Biochemist: The target is a RapZ C-terminal domain-containing protein from Corynebacterium: MITIISIGKKYDQPQPCDIHLDATEWPTPPPGHRKADGRHPAIQTSVLTRNPIIFEHLLLTAQFAQRLAQEQDQVTVVIECSEGIHRSVAGAEALLAYVTELGEEATVFHRDLGRRSA

The starting nanobody, numbered sequentially, is: QVQLQESGGGLVQAGGSLRLSCAASGNIDDVNSQGWYRQAPGKEREFVASILLLGFPIYADSVKGRFTISRDNAKNTVYLQMNSLKPEDTAVYYCAVLQSEDDRFYRSKRYWGQGTQVTVSS

Modelled complex:
């Protein structure tokens, strides 16, 4: 089982995890998309496609998570950005799709979605 | 619910080419990947190629350089161009989509097409 968690540095400390990605320096979405979060295709496009290294990093991360899942029952991946709404959420959605296409059972938890709107 | 319609399978000689199509319709809002798996007789279904929700292709090692996946987003249709076909590519090819939920905690759900037979003769 692979568990993928998106978080914001603004809030609680990260959970213990096997793999940690820092997405704080990834491209930010344009201001006109602030109501959407990283689950929205336009946000994912603006964050994930401007630098091909981000895509390659996510693919390699998925392959490593798959390899760890052969050695342990639980694999936890944390993806972190400043607020946990756009960049880390977009990365977690893509990573979920990747590990699932590699044949692994996986879940995603967007820890800090909804905390900004309160 | 999502519905998948496959086409383009058939019989071809080794070294030949085929193009598979998979049109997705119905509830397609939450599709985050669309691609192809295959199953040869007596074997387990295996991954072939997929396009993630941003147009990023991934391929099984056995097909890299020979197969090309592409998507027409306006038609919600994915194509698999299969070149330099080998007898070991003979299988039923299944279109598959991976759907997510509009929730902050979930597991992606996969839906399958009915399959199309590809037979490569030597």
């Amino acid at each position: 089982m692979i568990t993928i968690i998106s978080i914001g540095k603004k809030y609680d400390q990260p959970q213990p995890c096997d793999i940690h990605l820092d997405a704080t320096e990834w491209p930010t979405p344009p201001p006109g998309h602030r109501k959407a979060d990283g689950r929205h295709p336009a946000i994912q496009t603006s964050v994930l496609t401007r630098n091909p290294i981000i895509f390659e990093h996510l693919l390699l991360t998925a392959q490593f998570a798959q390899r760890l899942a052969q050695e342990q029952d639980q694999v936890t991946v944390v993806i972190e950005c400043s607020e946990g709404i756009h960049r880390s959420v977009a990365g977690a959605e893509a990573l979920l799709a990747y590990v699932t296409e590699l044949g692994e059972e996986a879940t995603v938890f967007h820890r800090d979605l909804g905390r900004r709107s309160a | 619910q999502v519905q998948l319609q496959e086409s383009g399978g058939g019989l071809v000689q080794a070294g030949g080419s085929l193009r598979l199509s998979c049109a997705a319709s119905g509830n397609i809002d939450d599709v985050n990947s669309q691609g192809w798996y295959r199953q040869a007789p007596g074997k387990e279904r295996e991954f072939v190629a997929s396009i993630l929700l941003l147009g990023f292709p991934i391929y099984a090692d056995s097909v890299k350089g020979r197969f090309t996946i592409s998507r027409d987003n306006a038609k919600n249709t994915v194509y698999l161009q299969m070149n330099s076909l080998k007898p070991e590519d003979t299988a039923v090819y299944y279109c598959a989509v991976l759907q997510s939920e509009d929730d902050r905690f979930y597991r992606s759900k996969r839906y399958w097409g009915q399959g199309t037979q590809v037979t490569v003769s030597s």

Structural biologist: All the structures and binding effects we discuss are computed, not measured.

Biochemist: The first trial is I58R+R107T. Binder Ile58 grazes target Leu59 and Glu101, while binder Arg107 pairs with target Glu105 and rests on target Thr107. Is binding predicted to drop?

Structural biologist: Yes, it's predicted to drop, so the starting design stays. No reliable pose emerges, leaving no contacts to explain the result.

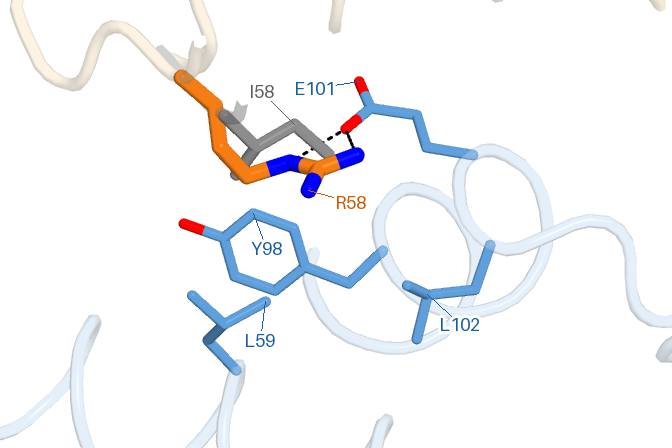
I58R near target Leu59, Tyr98, Glu101 and Leu102, with the old side chain gray, the new one orange and target residues blue. Throughout, dashed lines are the polar contacts of just the one model drawn; the text goes by what most predictions agree on, which may be fewer bonds.

Biochemist: In the binder, Gly55 has no steady contact and Ser100 brushes target Glu93. Where does G55V+S100R land relative to the running best?

Structural biologist: Above it in the predictions, so both edits carry forward. Val55 skims target Thr45 and Thr49. Arg100 forms a salt bridge with target Glu93 and a hydrogen bond to the backbone of target Arg39. Its reach and charge plausibly help, though valine may contribute.

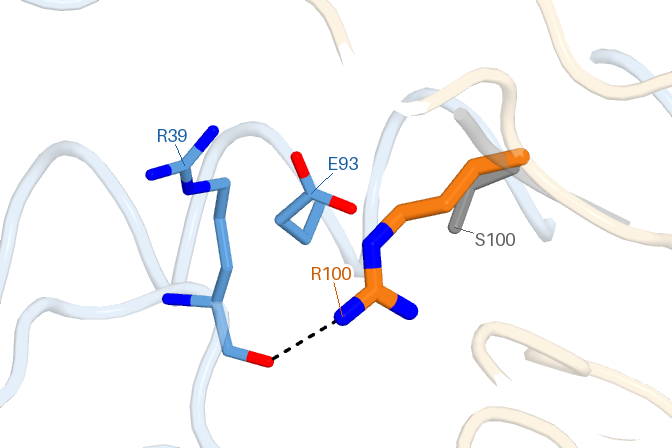
S100R with target Arg39 and Glu93.

Biochemist: Binder Ser108, in CDR3, lightly touches target Leu96. Could S108G weaken the interaction?

Structural biologist: Yes, it's expected to, so serine stays. Glycine grazes target Leu96 and Ala106, and binder Leu98 and Tyr106 lose some packing. Removing the side chain may loosen the loop.

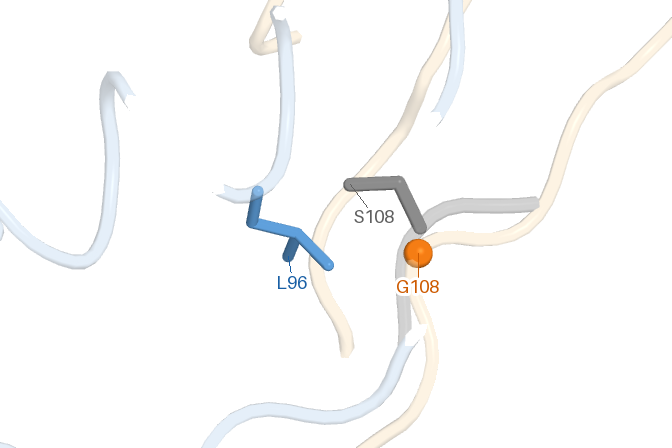
S108G beside target Leu96.

Biochemist: Assume R104H+S108G were introduced. Ser108 again borders target Leu96, while binder Arg104 lies against target Leu113 and shares a backbone hydrogen bond with target His110. Is binding predicted to fall?

Structural biologist: Yes, it's predicted to fall, and neither edit is kept. His104 retains both contacts and adds target Phe109, while Gly108 brushes target Ala106. The glycine edit is unfavorable alone, so histidine need not be at fault.

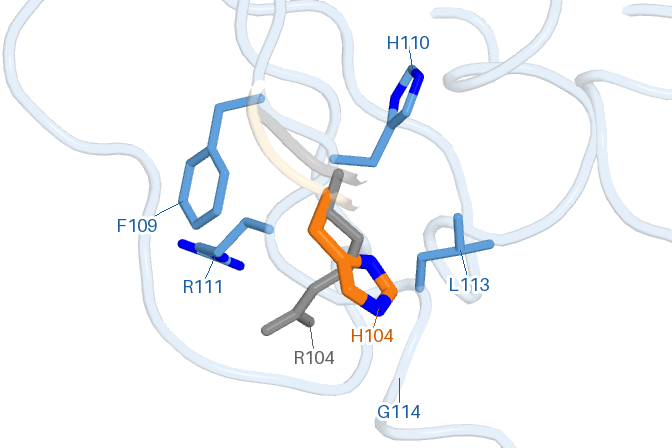
R104H with target Phe109, His110 and Leu113.

Biochemist: Binder Leu52, in CDR2, nestles against target Phe55, Ala97 and Tyr98. Where does L52F land?

Structural biologist: Far below the running best in predicted binding, so leucine stays. The variant cannot be placed with confidence. My guess is that a rigid ring is too bulky for this hydrophobic site.

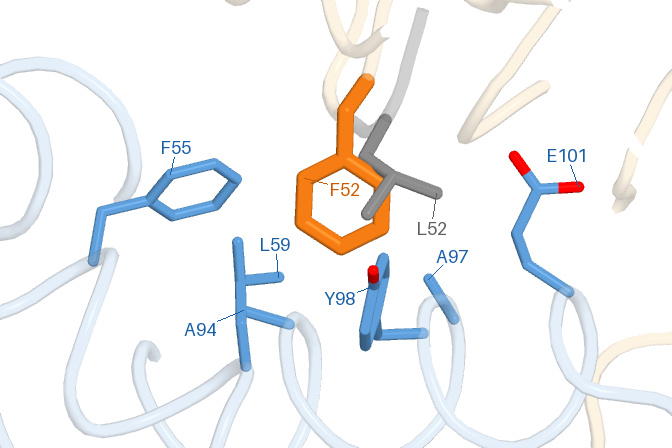
L52F among target Phe55, Ala97 and Tyr98.

Biochemist: Binder Leu53 contacts target Gln44 and Ala94, and binder Leu98 covers target Ala97, Thr100 and Glu101. Could L53T+L98Q weaken the interaction?

Structural biologist: Yes, modelled binding weakens, and both leucines stay. The replacements keep those neighbors. Thr53 adds target Glu93, and Gln98 hydrogen-bonds to the target's Glu101 and Ala97 backbone. The new bonds may not repay the cost of stripping water from polar groups, but neither edit is isolated.

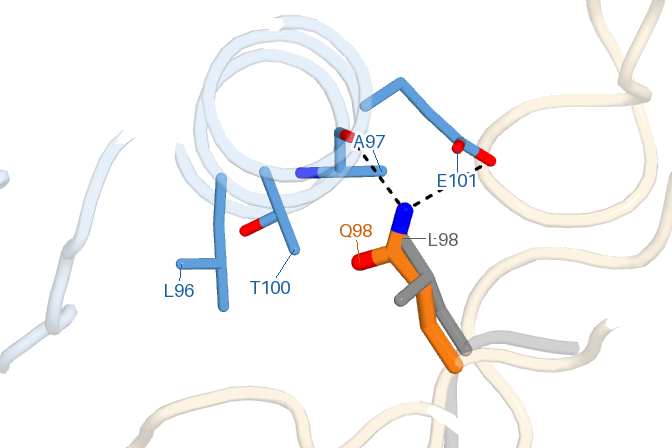
L98Q with target Ala97, Thr100 and Glu101.

Biochemist: Binder Arg100 links target Glu93 and the backbone of target Arg39. With R100K, is binding predicted to drop?

Structural biologist: Yes, a drop is predicted, so arginine remains. Lysine preserves the salt bridge but loses the backbone bond. Charge alone seems insufficient, perhaps because arginine's broad, flat tip offers more ways to interact.

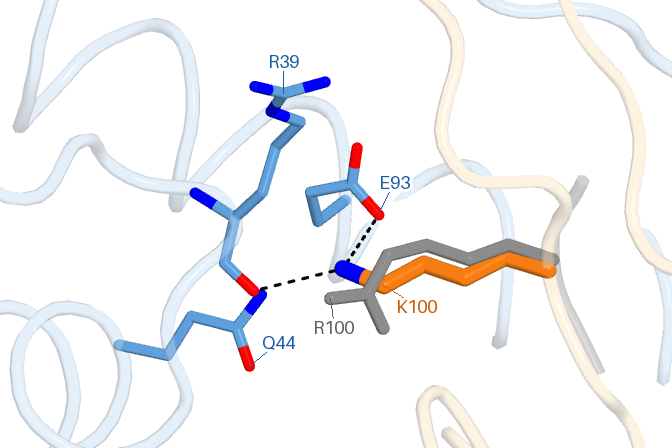
R100K with target Arg39, Gln44 and Glu93.

Biochemist: Binder Asp103 only just reaches target Arg39. Where does D103G land relative to the running best?

Structural biologist: It's predicted above it and carries forward. Gly103 has no steady contact. Binder Tyr106 gains packing against target His110, while binder Arg100 loses its bond to target Arg39, so that bond appears dispensable. The contacts don't clearly explain the gain; glycine may ease a turn in the loop.

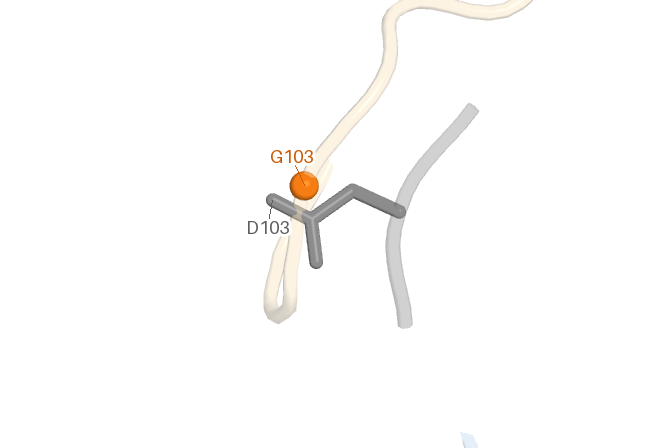
D103G, with no target residue close enough to draw.

Biochemist: Binder Tyr106 lies against target Glu93, Leu96, Val108 and His110. It hydrogen-bonds to that glutamate and histidine, and pairs backbones with the valine. Could Y106A weaken the interaction?

Structural biologist: Unlikely; predicted binding stays similar, and the running best keeps tyrosine. Ala106 holds only the backbone bond. Gains elsewhere, including a salt bridge from binder Arg107 to target Glu105, may compensate. A side chain with many contacts can still be expendable.

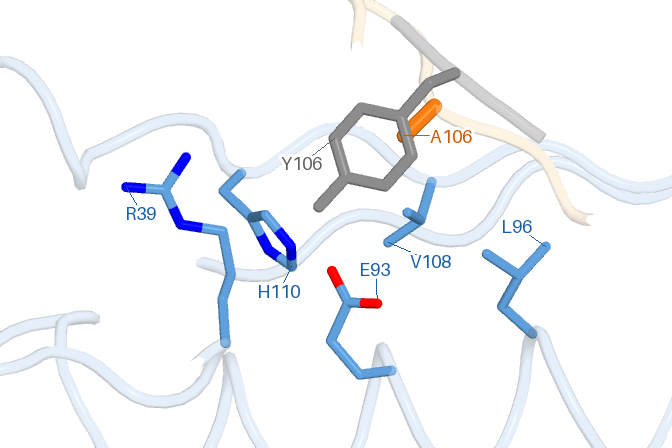
Y106A with target Glu93, Leu96, Val108 and His110.

Biochemist: Suppose F56L+Y106K replaces that tyrosine along with binder Phe56, which rests on target Leu48, Thr49 and Phe55. Is binding predicted to drop?

Structural biologist: Yes, the predicted drop is large, and the pair is discarded. Leu56 keeps the same partners. Lys106 retains the backbone bond but puts positive charge near target Arg39. Repulsion is plausible, though losing the ring at binder position 56 could also matter.

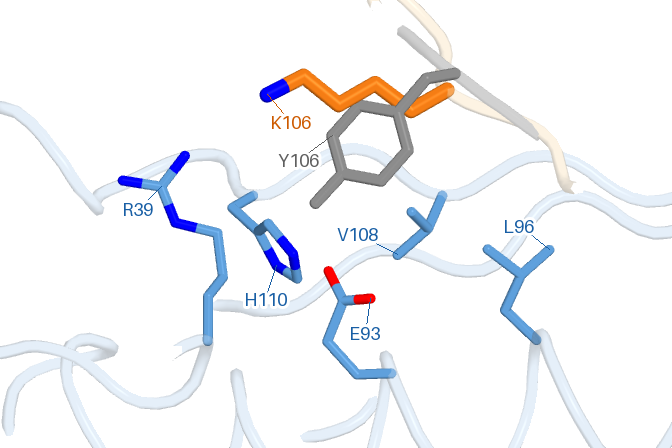
Y106K with target Arg39, Glu93 and Val108.

Biochemist: Where does Y106D alone land, replacing the ring that spans target Glu93, Leu96, Val108 and His110?

Structural biologist: Far below the running best, as computed, so it isn't kept. Only the backbone bond survives. Since alanine is tolerated, the likely problem is aspartate itself, a negative charge beside target Glu93 and hydrophobic side chains.

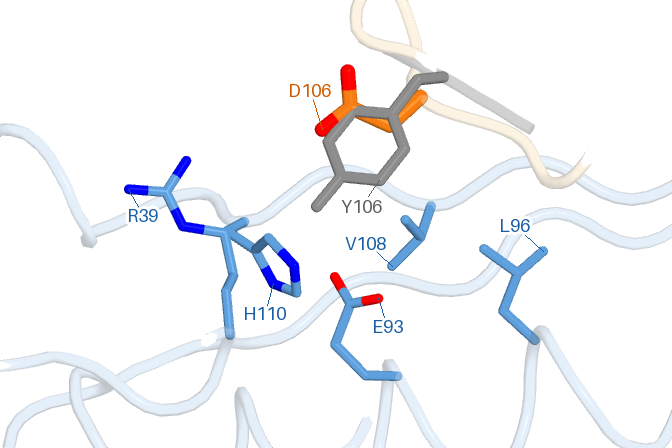
Y106D with target Glu93, Leu96 and Val108.

Biochemist: Binder Phe105 leans on target Phe109, next to Tyr106 and its contacts around target Val108. Could F105L+Y106Q weaken the interaction?

Structural biologist: Yes, it's expected to weaken it greatly, so both rings stay. Leu105 has no steady contact, and Gln106 holds only target Val108, through packing and the backbone bond. Lost packing or a poorly satisfied polar amide could be responsible.

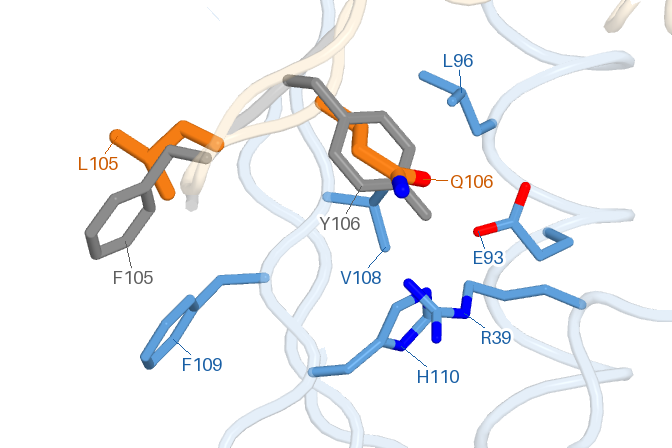
F105L+Y106Q with target Glu93, Val108 and Phe109.

Biochemist: Binder Ser108 grazes target Leu96 and Thr100. Binder Arg110 bonds to that threonine's backbone and forms a salt bridge with target Glu101. Assuming S108A+R110Q, is binding predicted to drop?

Structural biologist: No, it's predicted to rise, and both edits carry forward. Ala108 settles against target Leu96 and Thr100, while Gln110 merely brushes the threonine. A snug methyl group may outweigh the lost salt bridge, although the credit can't be divided between the edits.

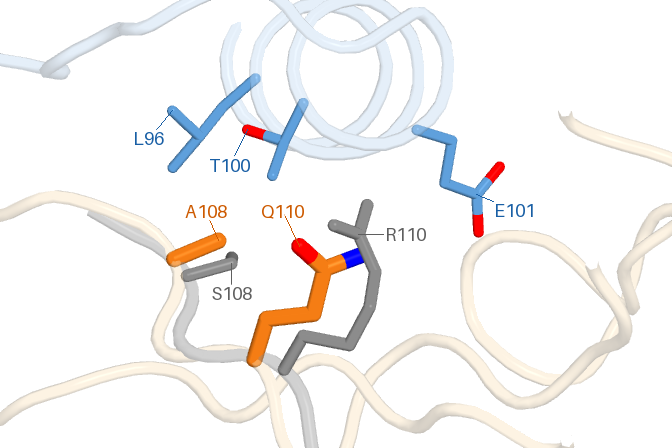
S108A+R110Q with target Leu96, Thr100 and Glu101.

Biochemist: Binder Tyr106 still hydrogen-bonds to target Glu93 and His110, and Gln110 skims target Thr100. Where does Y106F+Q110Y land?

Structural biologist: Far below the running best in the predictions, so neither is adopted. Phe106 keeps the packing and backbone bond but lacks the hydroxyl's bonds. Tyr110 presses on target Thr100, and binder framework residues Tyr37 and Phe47 lose contacts with target Glu101. The earlier tolerance of Y106A casts suspicion on bulky Tyr110, without proving it responsible.

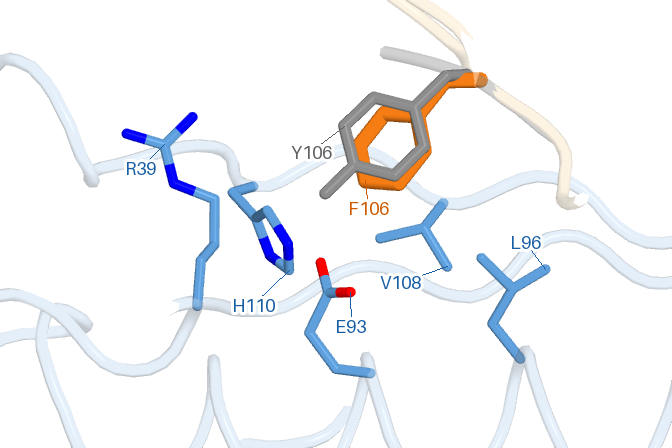
Y106F with target Glu93, Leu96, Val108 and His110.

Biochemist: Could F105V weaken the interaction, given that binder Phe105 sits against target Phe109?

Structural biologist: Unlikely; modelled binding is about level, and the running best is unchanged. Valine still reaches target Phe109, suggesting this contact doesn't require an aromatic ring.

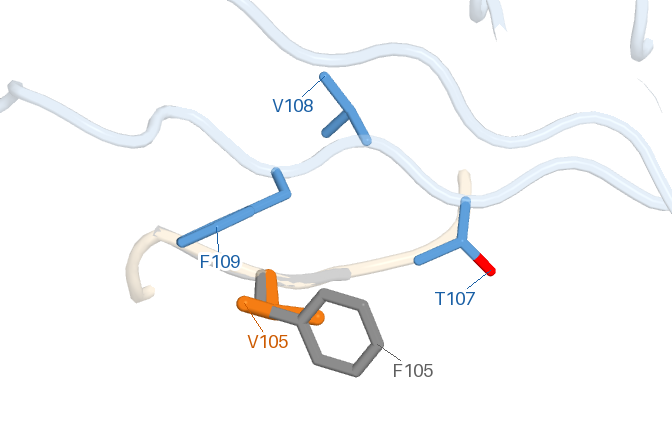
F105V with target Thr107, Val108 and Phe109.

Biochemist: Binder Gly103 now hydrogen-bonds through its backbone to target Arg39, and Tyr106 keeps its contacts around target Val108. With G103S+Y106L, is binding predicted to fall?

Structural biologist: Yes, a steep fall is predicted, and both edits are dropped. Ser103 has no steady contact, and Leu106 retains only target Val108. Binder Arg104 also loses its backbone pairing with target His110, so either edit may be distorting the loop.

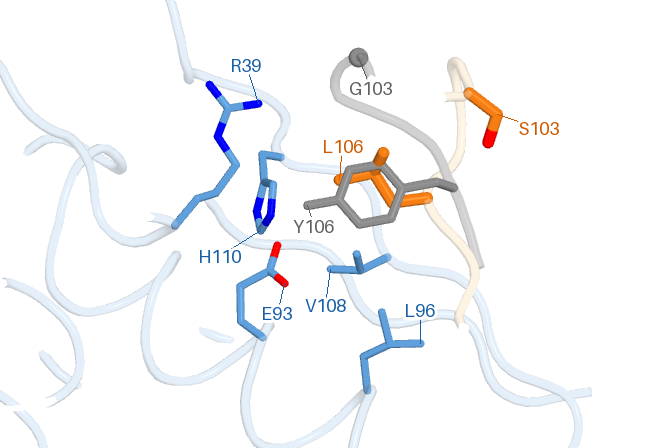
G103S+Y106L with target Arg39, Val108 and His110.

Biochemist: Binder Arg104 lies against target Phe109 and Leu113 and bonds to the backbone of target His110 and Arg111. Binder Ala108 meets target Leu96 and Thr100. Where does R104K+A108N land?

Structural biologist: It's predicted far below the running best, which stands. The pose shifts: Lys104 only grazes target Thr107, Asn108 hydrogen-bonds to target Thr100, and the binder's Tyr37 and Phe47 leave target Glu101. Losing arginine's bonds or crowding the alanine site could cause that shift.

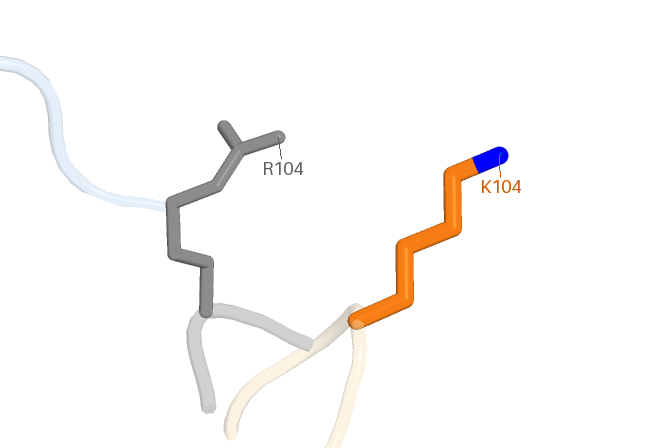
R104K, with the old binder laid onto the new pose and no target residue close enough to draw.

Biochemist: Which design is best overall?

Structural biologist: The one carrying G55V+S100R+D103G+S108A+R110Q. Its predicted binding is far better than the starting design's, and its interface is confidently modelled: QVQLQESGGGLVQAGGSLRLSCAASGNIDDVNSQGWYRQAPGKEREFVASILLLVFPIYADSVKGRFTISRDNAKNTVYLQMNSLKPEDTAVYYCAVLQREDGRFYRAKQYWGQGTQVTVSS

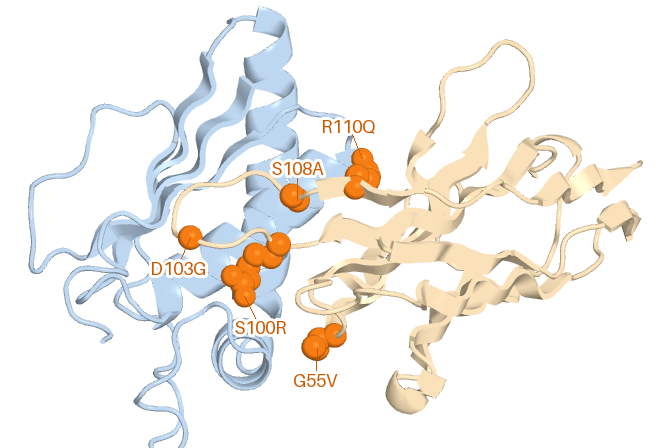
The final complex, with the target pale blue, the binder pale orange and side chains that differ from the start as orange spheres.

Biochemist: What does this target want from a binder?

Structural biologist: The predictions favor hydrophobic cover for its helices, supplied by binder Leu52, Leu53, Phe56, Ile58 and Leu98. Binder Ser33, Tyr37, Phe47 and Ser50 surround target Glu101. CDR3 pairs with a target strand through the backbones of binder residues 104 and 106, while binder Arg107 meets target Glu105.

Within CDR3, they favor arginine over lysine at 100, glycine at 103 and keeping arginine at 104. Phenylalanine or valine serves at 105, and tyrosine or alanine at 106. Binder Ala108 and Gln110 are favored as a pair, and Val55 is supported only alongside Arg100.

They argue against phenylalanine at binder position 52, glycine at 108 and aspartate at 106. Less certainly, because the evidence comes from paired edits, they discourage lysine or glutamine at 106, polar replacements at 53 and 98, and bulkier residues at 108 or a ring at 110.